# Substitutions in an antibody Fv against a helix-turn-helix protein

The target was a helix-turn-helix type 11 domain-containing protein from unclassified Deltaproteobacteria.

Target sequence: MLFDKKEWSDLVMIAEMELVTRMLLCEYCNLFDSKGQAITKPKVLARTVGVTEKDVRKHLTLAKNAGWLETIDIDGHKGYRATVPV

Starting Fv: VH: EVQLLESGGGLVQPGGSLRLSCAASGITFEPKDALYWVRQAPGKGLEWIGSIHLYNGGKTYYADSAKGRFTISRDNSKNTLYLQMNSLRAEDTAVYYCARLSRSDGEIFALWGQGTLVTVSS VL: DIQMTQSPSSLSASVGDRVTITCQASESVFKYSLAWYQQKPGKAPKLLIYRADDLQSGVPSRFSGSGSGTDFTLTISSLQPEDFATYYCQQRDIGRDIRYTFGGGTKVEIK

Here is the predicted structure of the unmutated complex.
């Protein structure tokens, strides 16, 4: 099944989470491929959202632990796959 | 091998209290898992009672029928989920199931216990 | 709360028949939120379908789900004797106050 970017982002918008986490997930969503995967681009995300790279890593980890992201390796680079919490 | 096992059911009088346990074996609860209690009165359908979402600070949610009377908690060291039931009524008579939802590689997995009977009667 | 209304409440069918069970939500729900469970007498429920149309591993391919918005369907393409059971739909509202709701169930009897 192909990744449904709109459904994922709609769920992110209604779920309970910190504002910074939501903003980062919405911006990260723009990087996902058709399989819902993207390498981590902390510098780009930090600039776009207006936070530090440390904050990007913190909040992406919070999102992963809450079930919105799953860590994967993309050609030797750290990335994430979009998931939905159970 | 991998299972959830409910215990603590039995006969209790109206107004009484009872604590159910749900012990996991062969697995450890993960931060992204959701655990919940579902009950089924004799001859009736399934009713969600409440849930605990393990990473989100252990935040709990309850059906209206349970709010103010039931409390969901867990003991990480014992790999066990609890349901504390207070102010029990006859309509709380049911088989109580615990369940775990988890996800791996995009697929959702559900694990259910066998249930424990609670009877509220004089 | 989102109410889930199942139809029919019961049915009888012959082995080999196509069986269709419907579930209607009182307001629109995401496909992610919709699951189907099977329960046989004396047993715990078993997950058949998640995200409205994704078949759980180990579930026979004769089971399928479809639908979106308020209307969802479980189909058994060729009913088998082991499909005697009660079927429940479930929605999961993952908003700020998480609430789960089961449908009333559909009892399937084999003629």
């Amino acid at each position: 099944m192909l990744f449904d970017k709109k459904e994922w982002s709609d769920l992110v918008m209604i779920a309970e989470m910190e504002l910074v986490t939501r903003m980062l997930l919405c911006e990260y969503c723009n990087l996902f491929d058709s399989k819902g995967q993207a390498i981590t681009k902390p510098k780009v995300l930090a600039r776009t959202v207006g936070v530090t790279e440390k904050d990007v890593r913190k909040h992406l980890t919070l999102a992963k632990n809450a079930g919105w992201l799953e860590t994967i390796d993309i050609d030797g680079h750290k990335g994430y796959r979009a998931t939905v919490p159970v | 091998e991998v299972q959830l096992l409910e215990s603590g059911g039995g006969l209790v009088q109206p107004g009484g209290s009872l604590r159910l346990s749900c012990a996991a074996s062969g697995i450890t609860f993960e931060p992204k898992d959701a655990l919940y209690w579902v009950r089924q009165a004799p001859g009736k359908g399934l009713e969600w009672i409440g849930s605990i979402h393990l990473y989100n600070g252990g935040k709990t949610y309850y059906a209206d029928s349970a709010k103010g009377r039931f409390t969901i908690s867990r003991d990480n060291s014992k790999n066990t989920l609890y349901l504390q039931m207070n102010s029990l009524r006859a309509e709380d008579t049911a088989v109580y199931y615990c369940a775990r939802l988890s996800r791996s590689d995009g697929e959702i997995f559900a694990l259910w216990g066998q249930g424990t009977l609670v009877t509220v009667s004089s | 709360d989102i109410q889930m209304t199942q139809s029919p409440s019961s049915l009888s069918a012959s082995v080999g028949d196509r069986v269709t069970i419907t579930c209607q939500a009182s307001e629109s729900v995401f496909k992610y939120s919709l699951a189907w469970y099977q329960q046989k007498p004396g047993k715990a429920p078993k997950l058949l379908i998640y995200r409205a149309d994704d078949l759980q591993s180990g579930v026979p391919s004769r089971f399928s789900g479809s639908g979106s918005g308020t209307d969802f369907t479980l189909t058994i393409s060729s009913l088998q004797p082991e499909d005697f059971a009660t079927y429940y739909c479930q929605q999961r509202d993952i908003g700020r106050d998480i609430r789960y709701t089961f449908g009333g169930g559909t009892k399937v009897e084999i003629k």

Numbering is sequential along each chain and follows no antibody scheme. Antibody residues are marked heavy-chain or light-chain, and all others belong to the target. Every structure and binding outcome here was a computed estimate, not a measurement.

The site brought together both ends of the target. The starting light chain lay against M1 and a helix bearing acidic E7 and D10 beside hydrophobic L11. The heavy chain reached E16, A66 and T83, and both chains met the C-terminal tail, V84 to V86.

## 1. Heavy-chain A34I

Heavy-chain A34, in CDR-H1, rested against V86. Isoleucine appeared detrimental to predicted binding, so the starting design remained the current lead. The variant could not be placed reliably on the target. A branched side chain may have been too bulky here.

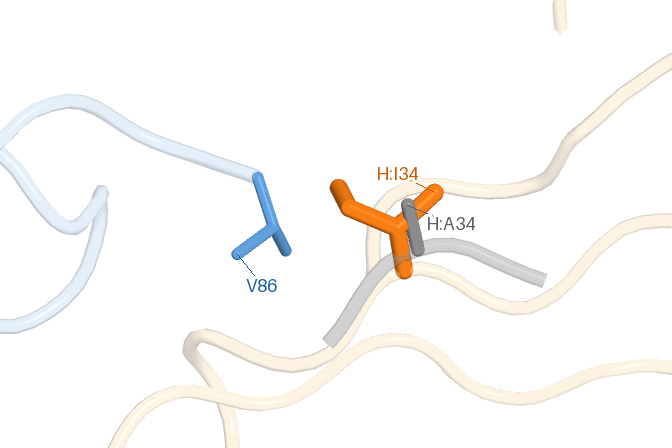
Heavy-chain A34I near V86, with the old side chain gray, the new one orange and the target blue. Each close-up shows one of several predicted models, with close polar atoms joined by dashes; the text goes by what most predictions agree on, which may be fewer bonds.

## 2. Light-chain D54F

Light-chain D54, in CDR-L2, lay against M1. In predicted binding, D54F versus the current lead was a tie, and it was not kept. Phenylalanine also contacted M1, suggesting that extra hydrophobic surface added little there.

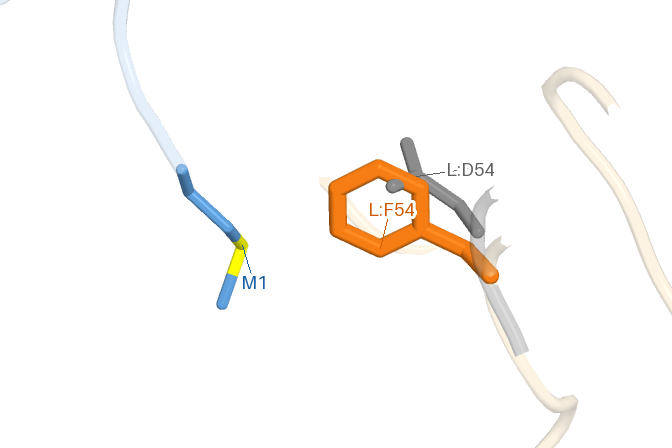
Light-chain D54F with target M1.

## 3. Light-chain D54T

The same aspartate beside M1 became threonine. Predicted affinity turned out essentially unchanged, and the current lead stood. Threonine made no lasting target contact, so this position's contact with M1 was probably dispensable.

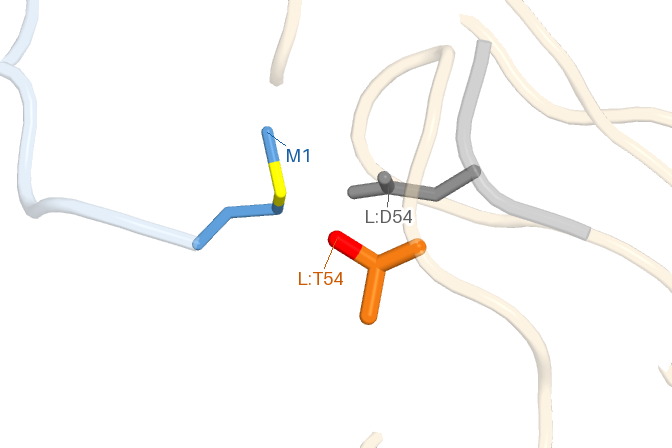
Light-chain D54T with target M1.

## 4. Heavy-chain D33M

Heavy-chain D33, in CDR-H1, only grazed V86. With methionine, computed affinity roughly matched the current lead, so aspartate stayed. The longer side chain also just brushed V86, apparently finding nothing more to grip.

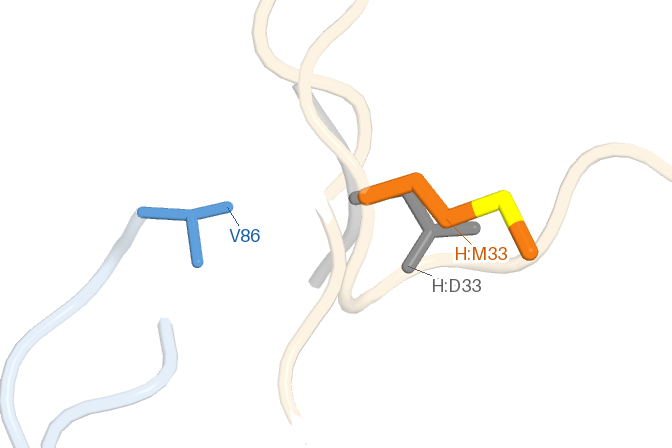
Heavy-chain D33M with target V86.

## 5. Heavy-chain Y55L

Heavy-chain Y55, in CDR-H2, leaned on A66 at the end of a helix. Leucine appeared detrimental to modelled binding and was dropped. No dependable bound arrangement emerged. The broad aromatic ring may have offered support that leucine could not.

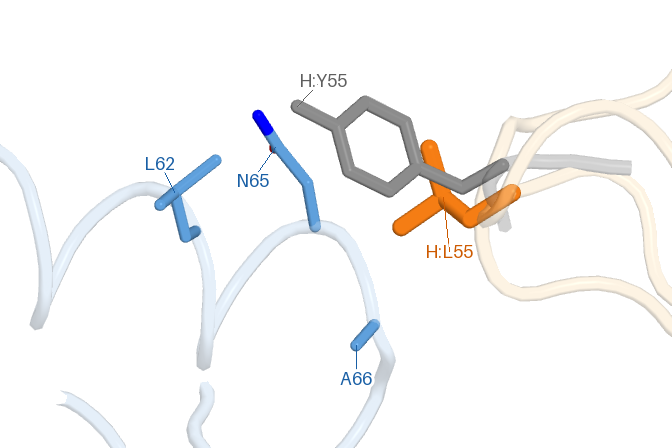
Heavy-chain Y55L with target L62, N65 and A66.

## 6. Heavy-chain S102W

Heavy-chain S102, in CDR-H3, had marginal contact with V86. S102W tied with the current lead in predicted binding and was set aside. Even tryptophan scarcely reached V86, so the side chain probably pointed away from the interface.

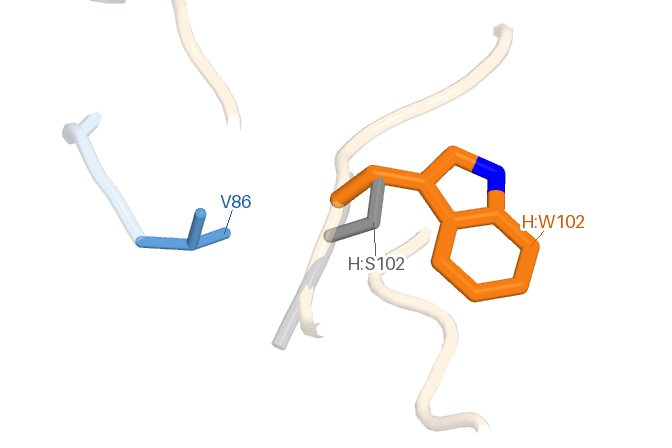
Heavy-chain S102W with target V86.

## 7. Heavy-chain H53K

Heavy-chain H53, in CDR-H2, skimmed V86. Predicted affinity following H53K turned out higher, and the variant became the current lead. Lysine held no consistent target contact, leaving the gain unexplained. Longer-range attraction to E16 or the terminal carboxylate of V86 was one possibility.

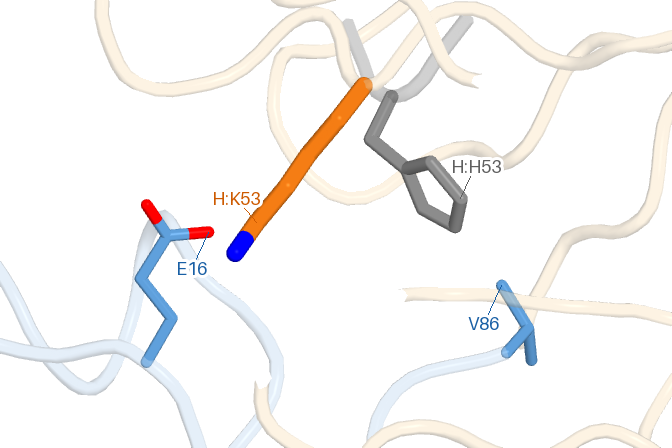
Heavy-chain H53K with target E16 and V86.

## 8. Light-chain K31T

Light-chain K31, in CDR-L1, hydrogen-bonded to E7 through its backbone. With threonine, computed affinity increased relative to the current lead, and the substitution was carried forward.

Threonine kept the backbone bond and added a side-chain hydrogen bond to E7. Light-chain Y32 and light-chain R51 gained hydrogen bonds to the backbones of D4 and L2, respectively. A hydroxyl held close to the main chain likely suited the glutamate and helped seat the loop.

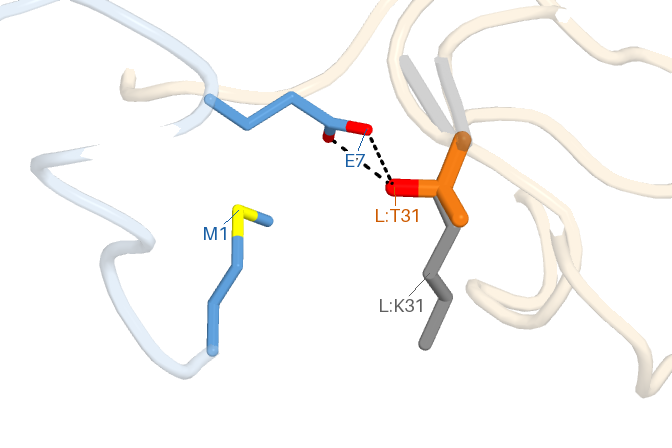
Light-chain K31T with target M1 and E7.

## 9. Heavy-chain R103S

Heavy-chain R103, in CDR-H3, lay along T83 and hydrogen-bonded to the V84 backbone. Serine appeared inconsequential for predicted binding and was not adopted. It merely grazed V86, and light-chain Y32 lost its bond to D4. The contacts did not explain why these losses were tolerated.

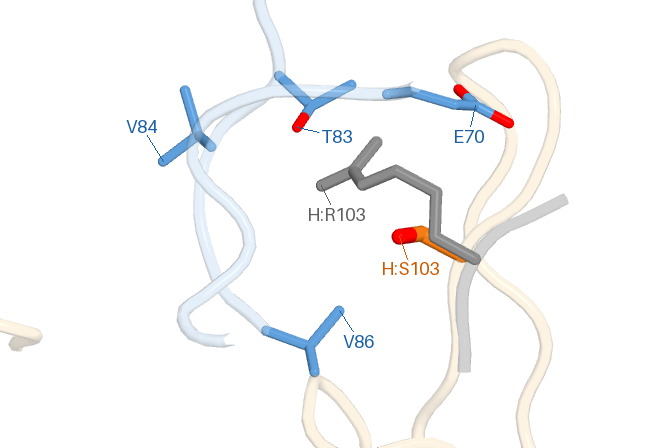
Heavy-chain R103S with target E70, T83, V84 and V86.

## 10. Heavy-chain Y55M

Heavy-chain Y55 by now touched both N65 and A66. Against Y55M, the predicted binding advantage went to the current lead, which was retained.

Methionine reached the same residues, but heavy-chain P31 and heavy-chain K32 lost their contacts with N65. A hydrogen bond that heavy-chain K53 had by then formed to the V86 backbone also disappeared. Together with the leucine result, this suggested that tyrosine helped position the surrounding loops.

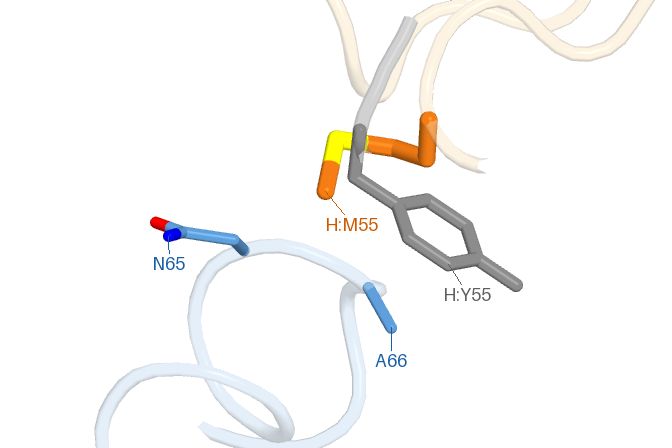
Heavy-chain Y55M with target N65 and A66.

## 11. Light-chain S33L

Light-chain S33, in CDR-L1, had no persistent target contact. Modelled affinity following S33L turned out higher, making this variant the current lead. Leucine reached L11, and light-chain Y32 settled against D4. The larger nonpolar side chain probably covered hydrophobic surface that serine had left open.

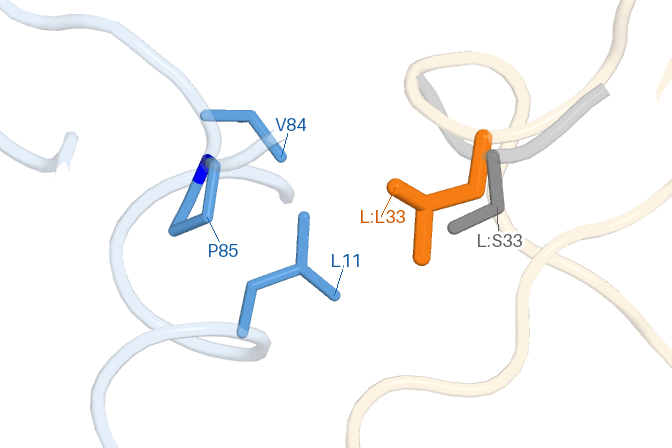
Light-chain S33L with target L11, V84 and P85.

## 12. Light-chain F30R

Light-chain F30, in CDR-L1, spanned E7, D10, L11 and I14 along one helix face. With arginine, predicted affinity decreased relative to the current lead, so phenylalanine stayed.

Arginine formed a salt bridge with D10 and still touched L11, but left E7 and I14. Light-chain D53 gained contact with M1, while light-chain T31 lost its side-chain bond to E7 and light-chain R51 its bond to L2. The charge pair apparently could not repay these losses.

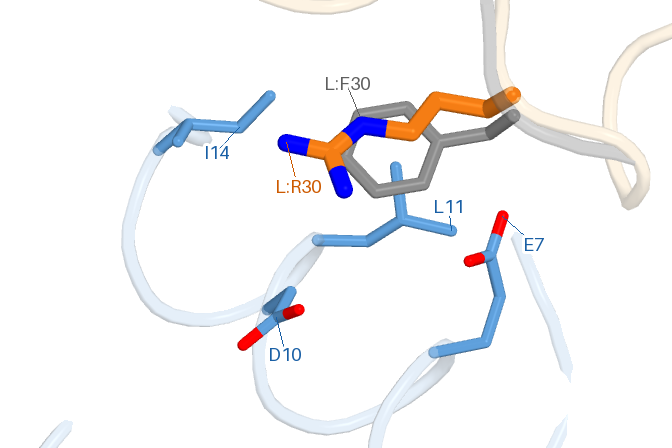
Light-chain F30R with target E7, D10, L11 and I14.

## 13. Light-chain F30M

The same helix-spanning phenylalanine became methionine. This appeared detrimental to computed binding and was discarded. Methionine retained E7, D10 and L11 but missed I14, and light-chain R96 came near the similarly charged R22. Both replacements lost I14, suggesting that the ring's breadth mattered beyond hydrophobicity alone.

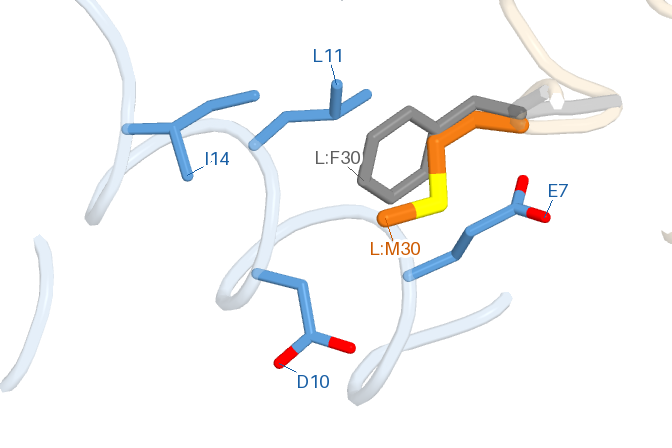
Light-chain F30M with target E7, D10, L11 and I14.

## 14. Heavy-chain D33F

Heavy-chain D33, still at the fringe of V86, became phenylalanine. The current lead had the advantage in predicted binding and was kept.

The ring found no stable target contact. Heavy-chain P31 left N65 and light-chain D54 left M1, although heavy-chain Y61 gained a hydrogen bond to E16 and light-chain R51 one to the M1 backbone. Flexible methionine had been tolerated in an earlier background, so the rigid ring may have shifted the fit.

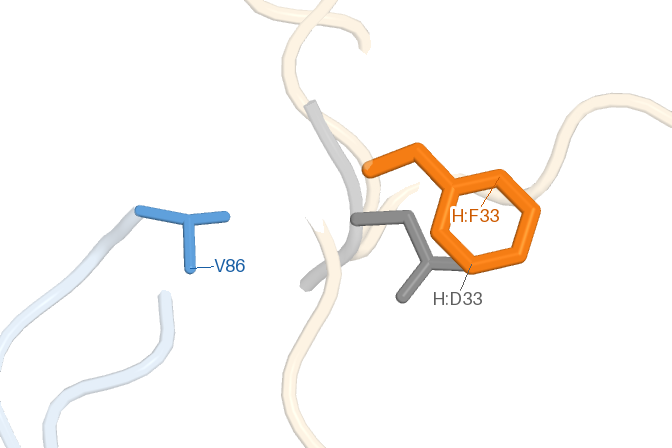
Heavy-chain D33F with target V86.

## 15. Light-chain Y100R

Light-chain Y100, in CDR-L3, made only glancing contact with V86. Predicted affinity following Y100R turned out higher, and the variant became the current lead. Arginine hydrogen-bonded to the V86 backbone. Its positive charge plausibly suited the terminal carboxylate, which would be absent there if the natural protein continued beyond this sequence.

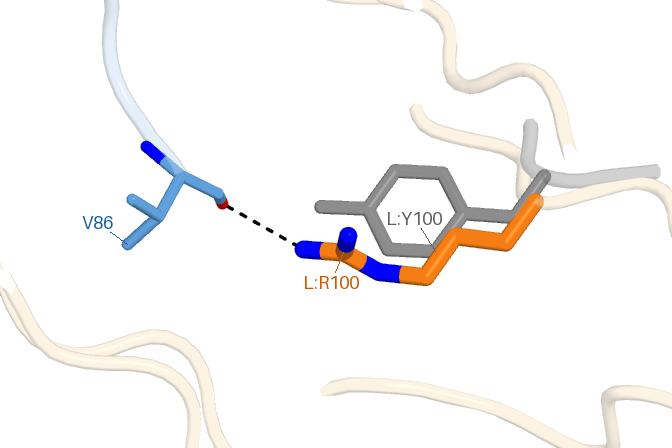
Light-chain Y100R with target V86.

## The resulting design

The best design combined heavy-chain H53K with light-chain K31T/S33L/Y100R. It was predicted to bind far better than the starting Fv, with a confidently modelled interface.

Final Fv: VH: EVQLLESGGGLVQPGGSLRLSCAASGITFEPKDALYWVRQAPGKGLEWIGSIKLYNGGKTYYADSAKGRFTISRDNSKNTLYLQMNSLRAEDTAVYYCARLSRSDGEIFALWGQGTLVTVSS VL: DIQMTQSPSSLSASVGDRVTITCQASESVFTYLLAWYQQKPGKAPKLLIYRADDLQSGVPSRFSGSGSGTDFTLTISSLQPEDFATYYCQQRDIGRDIRRTFGGGTKVEIK

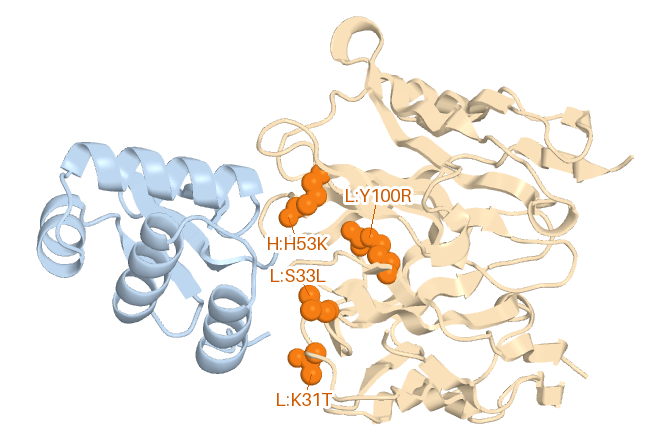
The whole final complex, with the target pale blue, the binder pale orange and the changed side chains as orange spheres.

## What this target wants from a binder

Along the N-terminal helix, the predictions favored a broad ring at light-chain 30, a short hydrogen-bond donor for E7 at light-chain 31, and a nonpolar side chain against L11 at light-chain 33. Light-chain Y32 and light-chain I94 completed this patch but were never varied.

Around the C-terminal tail, they favored positive side chains at light-chain 100 and, for less clear reasons, heavy-chain 53. Heavy-chain 34 fared better as a small alanine, flanking V86 alongside heavy-chain L101 and heavy-chain I108. Against N65 and A66, tyrosine was preferred at heavy-chain 55.

The predictions disfavored replacing the rings at light-chain 30 or heavy-chain 55, even for a salt bridge in the former case, and placing isoleucine at heavy-chain 34 or phenylalanine at heavy-chain 33. Added hydrophobic bulk at light-chain 54 or heavy-chain 102 brought no predicted benefit.